# Mutants of a nanobody designed against plant eIF2β

The starting design was a 113-residue nanobody (VHH) directed at the β subunit of eukaryotic translation initiation factor 2 from a flowering plant (Mesangiospermae), possibly a single domain of that protein.

Target sequence: MTTPQVFRQGTKVVVFANFMEVCLEMHRQPEHVMTFLLAELRTIGSLDKQQRLVVKGRFATINFKVIFQRYMSEYFTCNVCNGTDTILSMEETQLRCEQCGSERFVAAI

Starting nanobody: QVQLQESGGGLVQAGGSLRLSCAASGNTSSIRATGWYRQAPGKEREFVAAIWDDGSTYYADSVKGRFTISRDNAKNTVYLQMNSLKPEDTAVYYCASDYGGYWGQGTQVTVSS

The predicted pose of the binder on its target:
């Protein structure tokens, strides 16, 4: 997995510069990933003109890495076979692994 | 394993058009998302556009309205239609999938004034 690249922009925000690349690697919708991240950071944010995630507050790369590991554990990685070919149904709040066929319920965001 | 091959680059006059292709081969049934990135000399790689298997699309603002990403599932190919090209669009264009980390050799796009 690509490491989050985070830098400060001014005094009030940080920019998660490669946010879209990380979402693409997980094949997860940017809106779902962003909602989880902002909830875990207890802040607000939005995508900028370059589709980078701008987050209010002062955070380091390690803060994003820890939260991203939680996201992957809950919404991405199969807990039976550790496969990553998984489909998230937000309507049914289920994660289905296409590698081993297992399914589980996940927390709504 | 999945392999991605970019094509369709070239030299074009400002205001012209090109269509880039990202053809996937191998175990393509596992691809859920595909994106285009570009890198100009001396600059960092930047996001251009992406498409998910549900049809959702995202664009950098600098290309919005001029570029269109699309997918042909029958051909396992993602296209980037680039219209109204400008000299600042000059770059090597790379595609990546969710089996990403493959930044192939890319395809050069050169827009002359």
């Amino acid at each position: 997995m690509t490491t989050p690249q985070v830098f400060r922009q001014g005094t009030k925000v940080v920019v998660f510069a490669n946010f879209m690349e990380v979402c693409l690697e997980m094949h997860r919708q940017p809106e779902h990933v962003m909602t989880f991240l902002l909830a875990e950071l207890r802040t607000i944010g939005s995508l900028d003109k370059q589709q980078r995630l701008v987050v209010k507050g002062r955070f380091a790369t390690i803060n994003f890495k820890v939260i991203f590991q939680r996201y992957m554990s809950e919404y991405f990685t199969c807990n039976v076979c550790n496969g990553t070919d998984t489909i998230l149904s937000m309507e049914e709040t289920q994660l289905r692994c296409e590698q081993c066929g297992s399914e589980r319920f996940v927390a709504a965001i | 394993q999945v392999q991605l091959q970019e094509s369709g680059g070239g030299l074009v006059q400002a205001g012209g058009s090109l269509r880039l292709s990202c053809a996937a081969s191998g175990n393509t049934s596992s691809i859920r998302a595909t994106g285009w990135y570009r890198q100009a000399p001396g600059k960092e790689r930047e996001f251009v556009a992406a498409i998910w298997d549900d049809g959702s699309t995202y664009y950098a603002d600098s290309v919005k309205g001029r570029f269109t990403i699309s997918r042909d599932n029958a051909k396992n190919t993602v296209y980037l239609q680039m219209n109204s090209l400008k000299p600042e669009d000059t770059a090597v264009y790379y595609c990546a999938s969710d089996y990403g980390g493959y930044w192939g050799q890319g395809t050069q796009v050169t827009v002359s004034s």

Residues are numbered sequentially along each chain, without an antibody numbering scheme. Every structure and every change in affinity described here was computed, and none was measured.

The nanobody sat against the target's helical residues Met20 to Glu25 and the adjoining loop. In its CDR2, Trp52 and Tyr58 covered the target from Met20 to Glu31, and Asp54 hydrogen-bonded to target Gln29. Arg32 and Ala33 of CDR1 and Asp98 of CDR3 surrounded target His27. Framework residues also took part, with Tyr37 and Arg45 engaging target Glu21, Phe47 touching target Met20 and Gln51, and Asp61 meeting target Lys49.

All mutations were in the nanobody. Each mutant was built on, and compared with, the best design up to that point, termed the parent sequence.

## 1. Position 58 in CDR2

Mutating tyrosine 58 to phenylalanine was expected to reduce affinity greatly. Tyr58 had rested on target Met20, Pro30 and Glu31 and hydrogen-bonded to Gln29 and Glu31, whereas the mutant could not be placed reliably. Phenylalanine lacks only the hydroxyl, suggesting that this site needed a polar group as well as a ring.

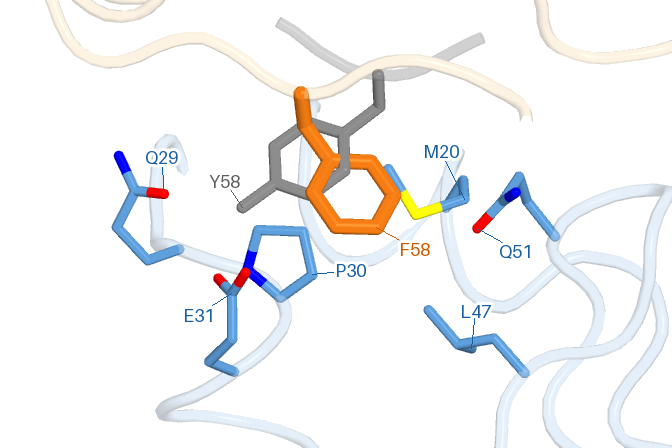
Tyrosine 58 to phenylalanine near target Met20, Gln29, Pro30 and Glu31, with the old side chain in gray, the new one in orange and target residues in blue. In every panel, a dashed line is a polar contact in that particular model; the text goes by what most predictions agree on, which may be fewer bonds.

## 2. Position 53 in CDR2

A large reduction in affinity was expected from aspartate 53 to lysine, which left the binding mode uncertain. Asp53 had made no consistent target contact, so lost contacts did not explain this. The charge reversal may have disturbed CDR2.

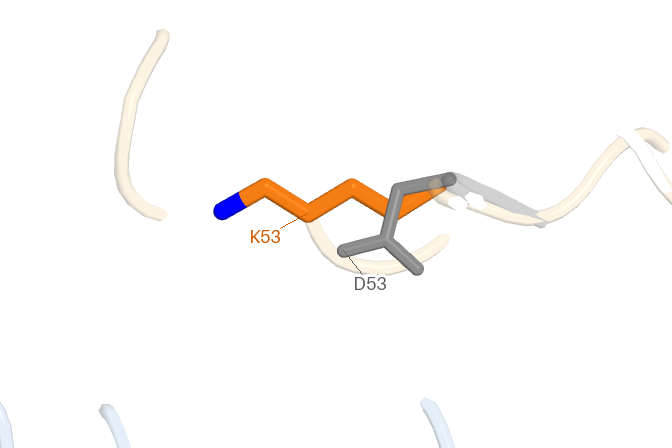
Aspartate 53 to lysine, overlaid on the parent's pose, with no target residue close enough to draw.

## 3. Position 52 in CDR2

Changing tryptophan 52 to methionine was expected to reduce affinity sharply, and no dependable complex emerged. Trp52 had lain against target Met20, Cys23 and His27 through Pro30, hydrogen-bonding to the Arg28 backbone. Flexible methionine, although hydrophobic, probably could not replace a flat aromatic surface.

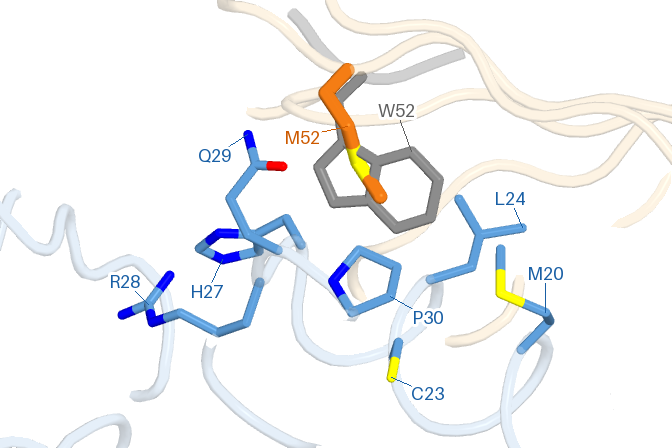
Tryptophan 52 to methionine beside target Met20, Cys23, Leu24 and His27 through Pro30.

## 4. Position 97 in CDR3

Serine 97 to threonine was expected to reduce affinity. Ser97 had only grazed target Leu24, and the mutant's orientation was unresolved. The added methyl group may have crowded the site or altered the base of CDR3.

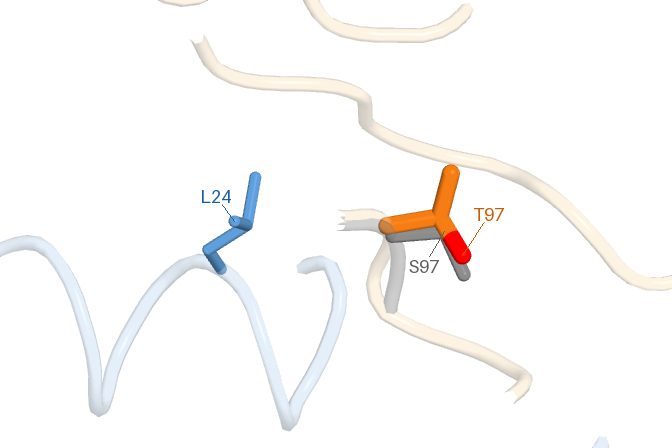
Serine 97 to threonine near target Leu24.

## 5. Positions 30 and 34 in CDR1

Together, serine 30 to lysine and threonine 34 to isoleucine were expected to reduce affinity markedly, with no reliable docking. The original residues had lightly touched target Asp85 and Leu24, respectively. Lysine near an aspartate and isoleucine near a leucine are plausible pairings, but either could have reshaped CDR1, and their effects were not separable.

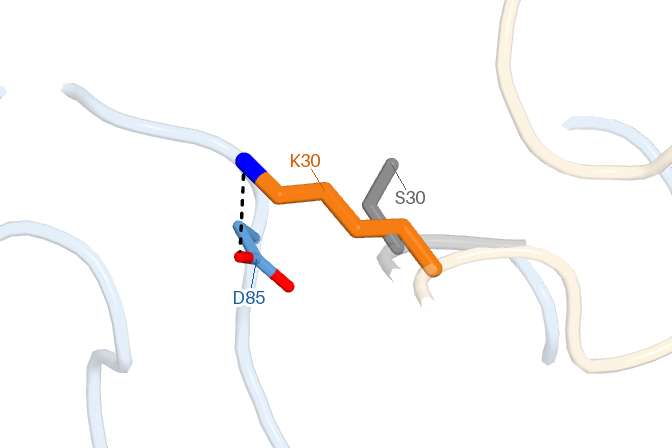
Serine 30 to lysine near target Asp85.

## 6. Position 32 in CDR1

With arginine 32 changed to tyrosine, expected affinity fell steeply and the model lacked a settled interface. Arg32 had leaned on target His27 and Ile87 and formed a salt bridge with Asp85. Tyrosine offers bulk without charge, so loss of the ion pair was a likely cause.

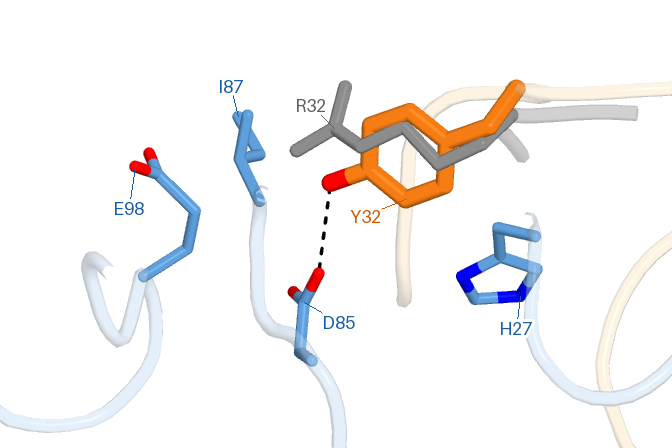
Arginine 32 to tyrosine among target His27, Asp85, Ile87 and Glu98.

## 7. Position 59 in CDR2

The tyrosine 59 to methionine mutant was expected to have much lower affinity and could not be positioned with confidence. Tyr59 had hydrogen-bonded to target Gln51 through its backbone, which methionine shares, so the contact alone was no explanation. The ring may have supported the nanobody's local structure.

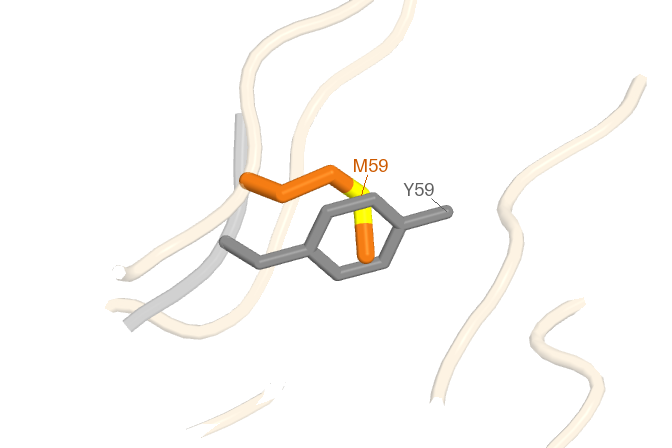
Tyrosine 59 to methionine, with no target residue within drawing range.

## 8. Positions 97 and 98 in CDR3

Combining serine 97 to phenylalanine with aspartate 98 to leucine was expected to reduce affinity greatly. Ser97 had brushed target Leu24, and Asp98 had lain against Glu25 and His27. No credible arrangement was found for the mutant, perhaps because the two hydrophobic side chains overfilled a partly polar site. Neither could be blamed individually.

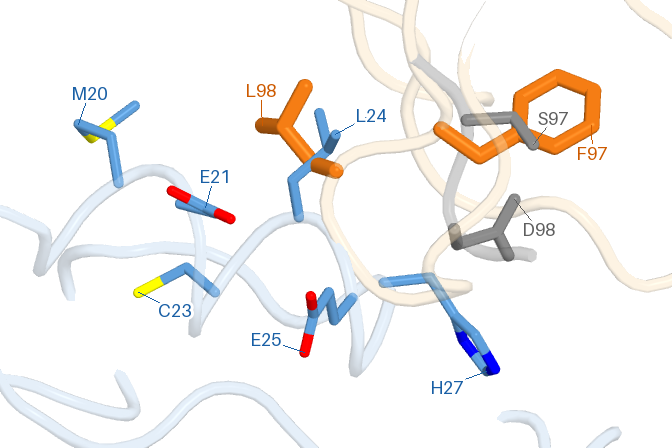
Serine 97 to phenylalanine and aspartate 98 to leucine, overlaid on the parent's pose near target Leu24, Glu25 and His27.

## 9. Position 33 in CDR1

Alanine 33 to glycine brought a large expected reduction in affinity and an ill-defined complex. Ala33 had fitted against target Leu24 and His27. Removing its methyl group probably left a gap and loosened CDR1.

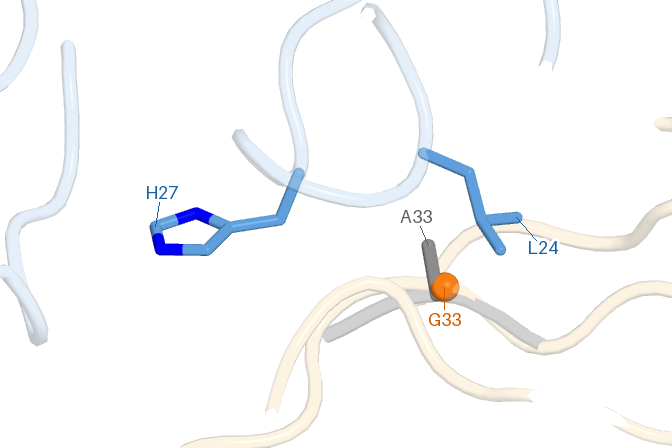
Alanine 33 to glycine, overlaid on the parent's pose beside target Leu24 and His27.

## 10. Position 31 in CDR1

Mutating isoleucine 31 to serine was expected to enhance affinity. Neither residue contacted the target consistently, but the nanobody's Tyr37 gained packing against target Leu24. The benefit was presumably indirect, with the smaller, polar residue perhaps letting CDR1 settle differently. This mutant became the parent sequence.

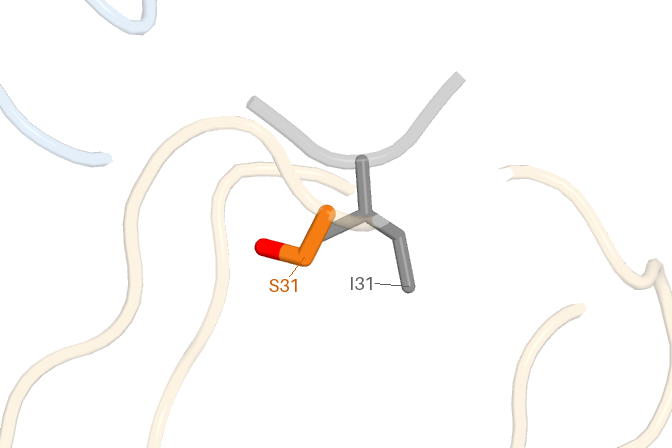
Isoleucine 31 to serine, with no target residue near enough to show.

## 11. Position 32 in CDR1

Arginine 32 to serine was expected to reduce affinity substantially. Serine still touched target His27 but lost the Asp85 salt bridge and the Ile87 contact, and the nanobody's Ala33 no longer packed against target Leu24. Taken with the tyrosine mutant, this suggested a need for both reach and positive charge.

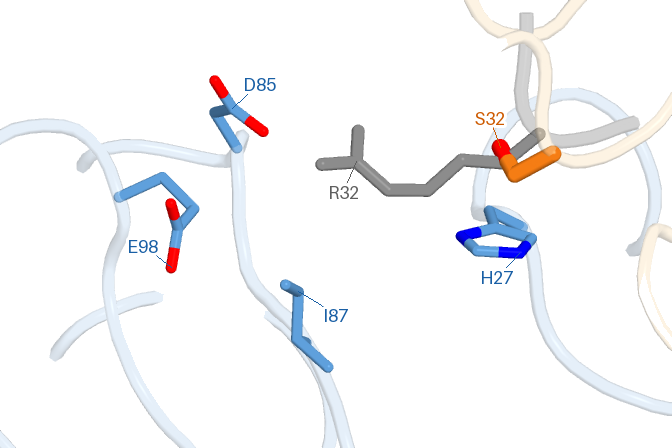
Arginine 32 to serine near target His27, Asp85, Ile87 and Glu98.

## 12. Positions 50 and 58 in CDR2

A large drop in affinity was expected when alanine 50 to valine accompanied tyrosine 58 to tryptophan. In the parent sequence, Ala50 had skimmed target Leu24, while Tyr58 had covered Met20 and Pro30 and hydrogen-bonded to Gln29. The mutant yielded no trustworthy complex, possibly because one or both larger residues crowded the interface.

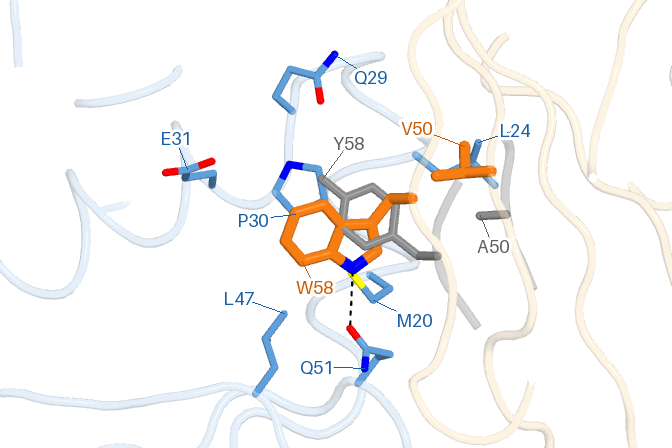
Alanine 50 to valine and tyrosine 58 to tryptophan near target Met20, Leu24, Gln29 and Pro30.

## 13. Position 101 in CDR3

Replacing glycine 101 with tyrosine was expected to reduce affinity. The ring packed against target Glu25, which glycine had scarcely reached, so added contact did not account for the result. CDR3 may have depended on glycine's backbone freedom.

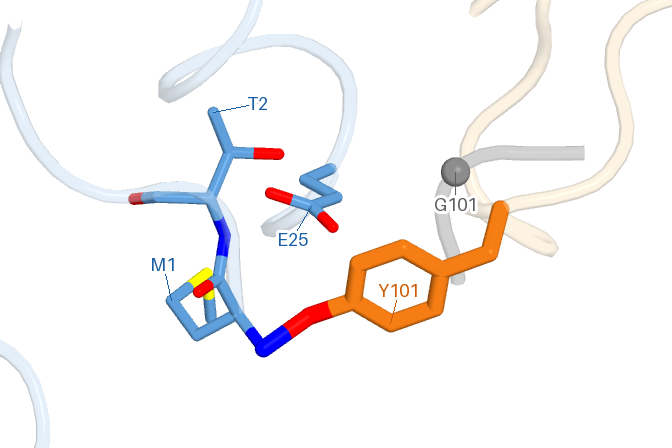
Glycine 101 to tyrosine near target Met1, Thr2 and Glu25.

## 14. Position 58 in CDR2

For tyrosine 58 to lysine, the expected reduction in affinity was large, and the placement was unreliable. Lysine could in principle have paired with target Glu31, but it probably could not reproduce the ring's packing on Met20 and Pro30.

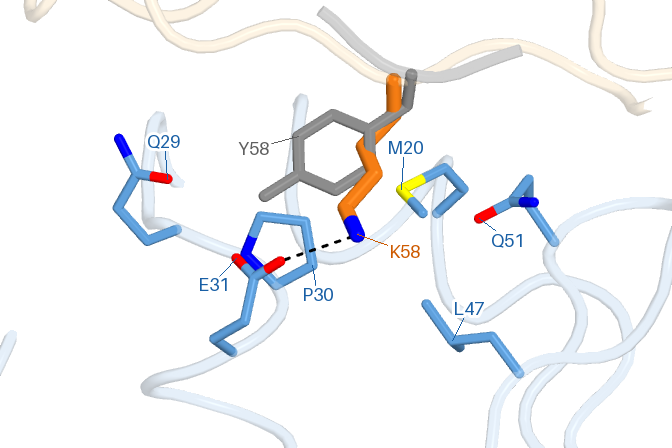
Tyrosine 58 to lysine near target Met20, Gln29, Pro30 and Glu31.

## 15. Position 35 in CDR1

Glycine 35 to isoleucine was expected to reduce affinity severely, leaving no well-defined binding mode. Gly35 had been in marginal contact with target Leu24. A branched side chain may have occupied space that this leucine needed.

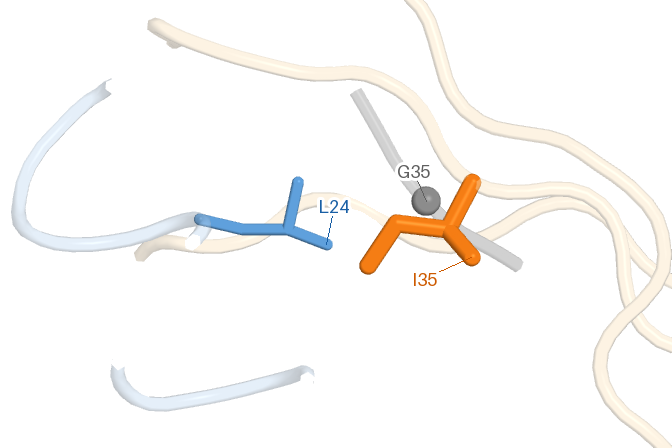
Glycine 35 to isoleucine beside target Leu24.

## 16. Positions 35 in CDR1 and 56 in CDR2

Pairing glycine 35 to alanine with serine 56 to glycine was expected to reduce affinity greatly. The original residues had just reached target Leu24 and Gln29, respectively, and the mutant's docking was uncertain. Even a methyl group may have been too much at position 35, although a more flexible CDR2 could also have been responsible.

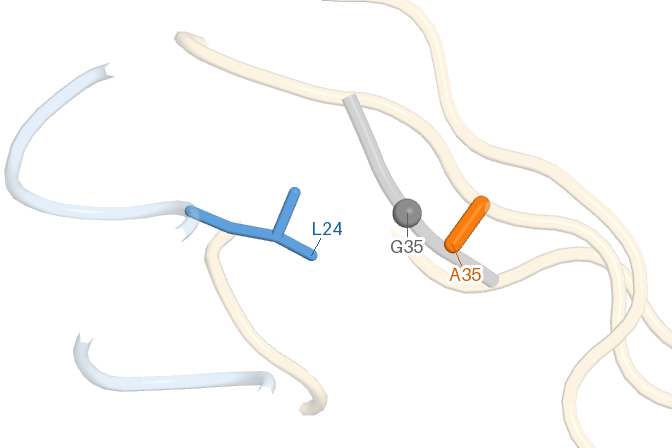
Glycine 35 to alanine beside target Leu24.

## 17. Positions 52 and 58 in CDR2

Tryptophan 52 to phenylalanine, together with tyrosine 58 to histidine, was expected to enhance affinity. Phe52 retained packing on target Met20, Cys23, Leu24, Arg28 and Pro30, but gave up His27, Gln29 and the Arg28 backbone hydrogen bond. His58 still covered target Met20 and Pro30, and hydrogen-bonded to Glu31 in place of Gln29. Target Gln29 in turn gained a hydrogen bond with the nanobody's Asp53 and packing with its Asp54.

The smaller rings may have let CDR2 fit more closely while preserving aromatic character at both positions and polarity at 58. Neither mutation was tested alone, and both were carried forward in the new parent sequence.

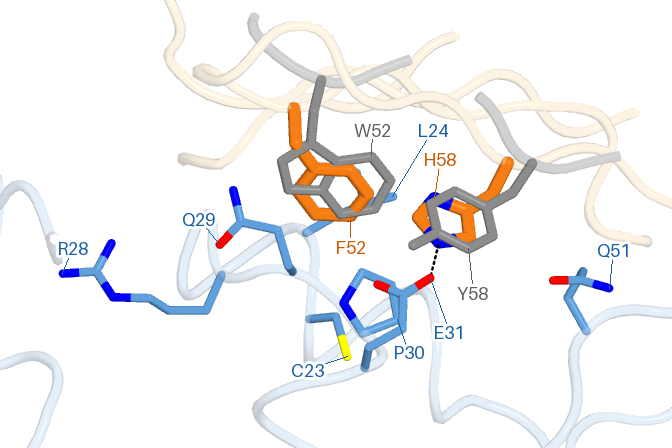
Tryptophan 52 to phenylalanine and tyrosine 58 to histidine near target Cys23, Leu24 and Arg28 through Glu31.

## 18. Position 98 in CDR3

Enhanced affinity was expected for aspartate 98 to glycine. Asp98 had rested on target His27, whereas glycine merely grazed Glu25. Elsewhere in CDR3, Tyr99 gained packing on target Thr84, and the Gly101 backbone formed a hydrogen bond with target Glu25. Removing a negative charge near that glutamate and freeing the backbone may have let the loop move closer. The mutation was retained.

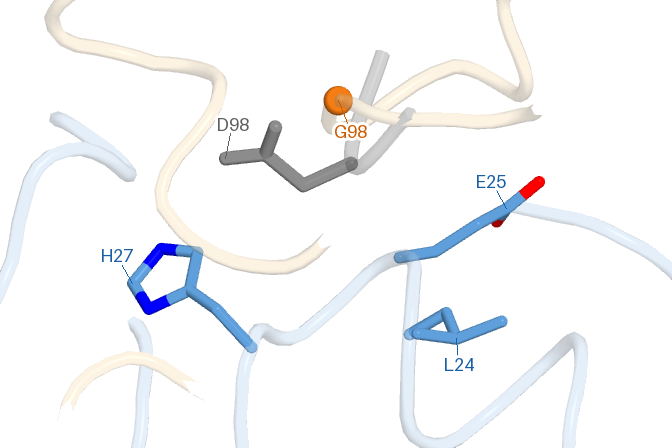
Aspartate 98 to glycine near target Leu24, Glu25 and His27.

## The resulting design and the target's preferences

The best design combined Ser31, Phe52, His58 and Gly98. It had a confidently modelled interface and was expected to have much higher affinity than the starting nanobody.

Final nanobody: QVQLQESGGGLVQAGGSLRLSCAASGNTSSSRATGWYRQAPGKEREFVAAIFDDGSTHYADSVKGRFTISRDNAKNTVYLQMNSLKPEDTAVYYCASGYGGYWGQGTQVTVSS

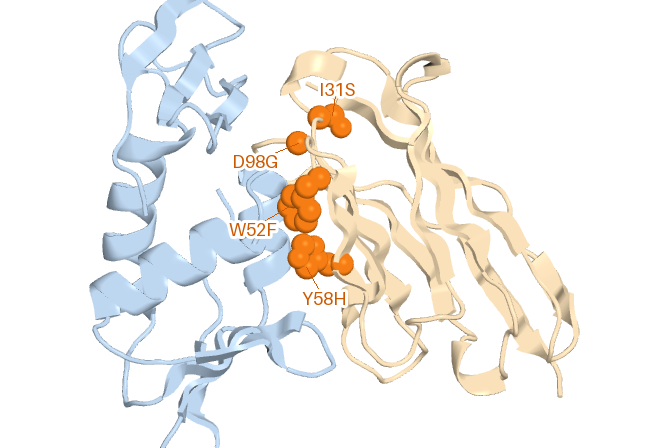
The whole final complex, with the target in pale blue, the nanobody in pale orange and side chains that differ from the start as orange spheres.

The predictions favored two rings in CDR2 over target Met20 and Pro30: an aromatic residue at 52 and a compact ring capable of hydrogen bonding at 58. Phenylalanine with histidine was the best pair tried, flanked by Asp53 and Asp54 bonding to target Gln29. In CDR1, they favored Arg32 for its reach to target Asp85, Ala33 against target Leu24 and His27, and serine over isoleucine at 31. In CDR3, glycines at 98 and 101 were preferred, with Tyr99 lying on target Met1, Phe76 and Thr84. Framework contacts completed the interface, notably Tyr37, Arg45 and Trp103 around target Glu21, Phe47 on target Met20, and Asp61 at target Lys49.

The predictions disfavored added bulk around target Leu24, most directly at nanobody positions 35 and 97. They also argued against removing the charge at 32, placing lysine at 53, replacing the rings at 52, 58 or 59 with flexible chains, or leaving the ring at 58 without a polar group.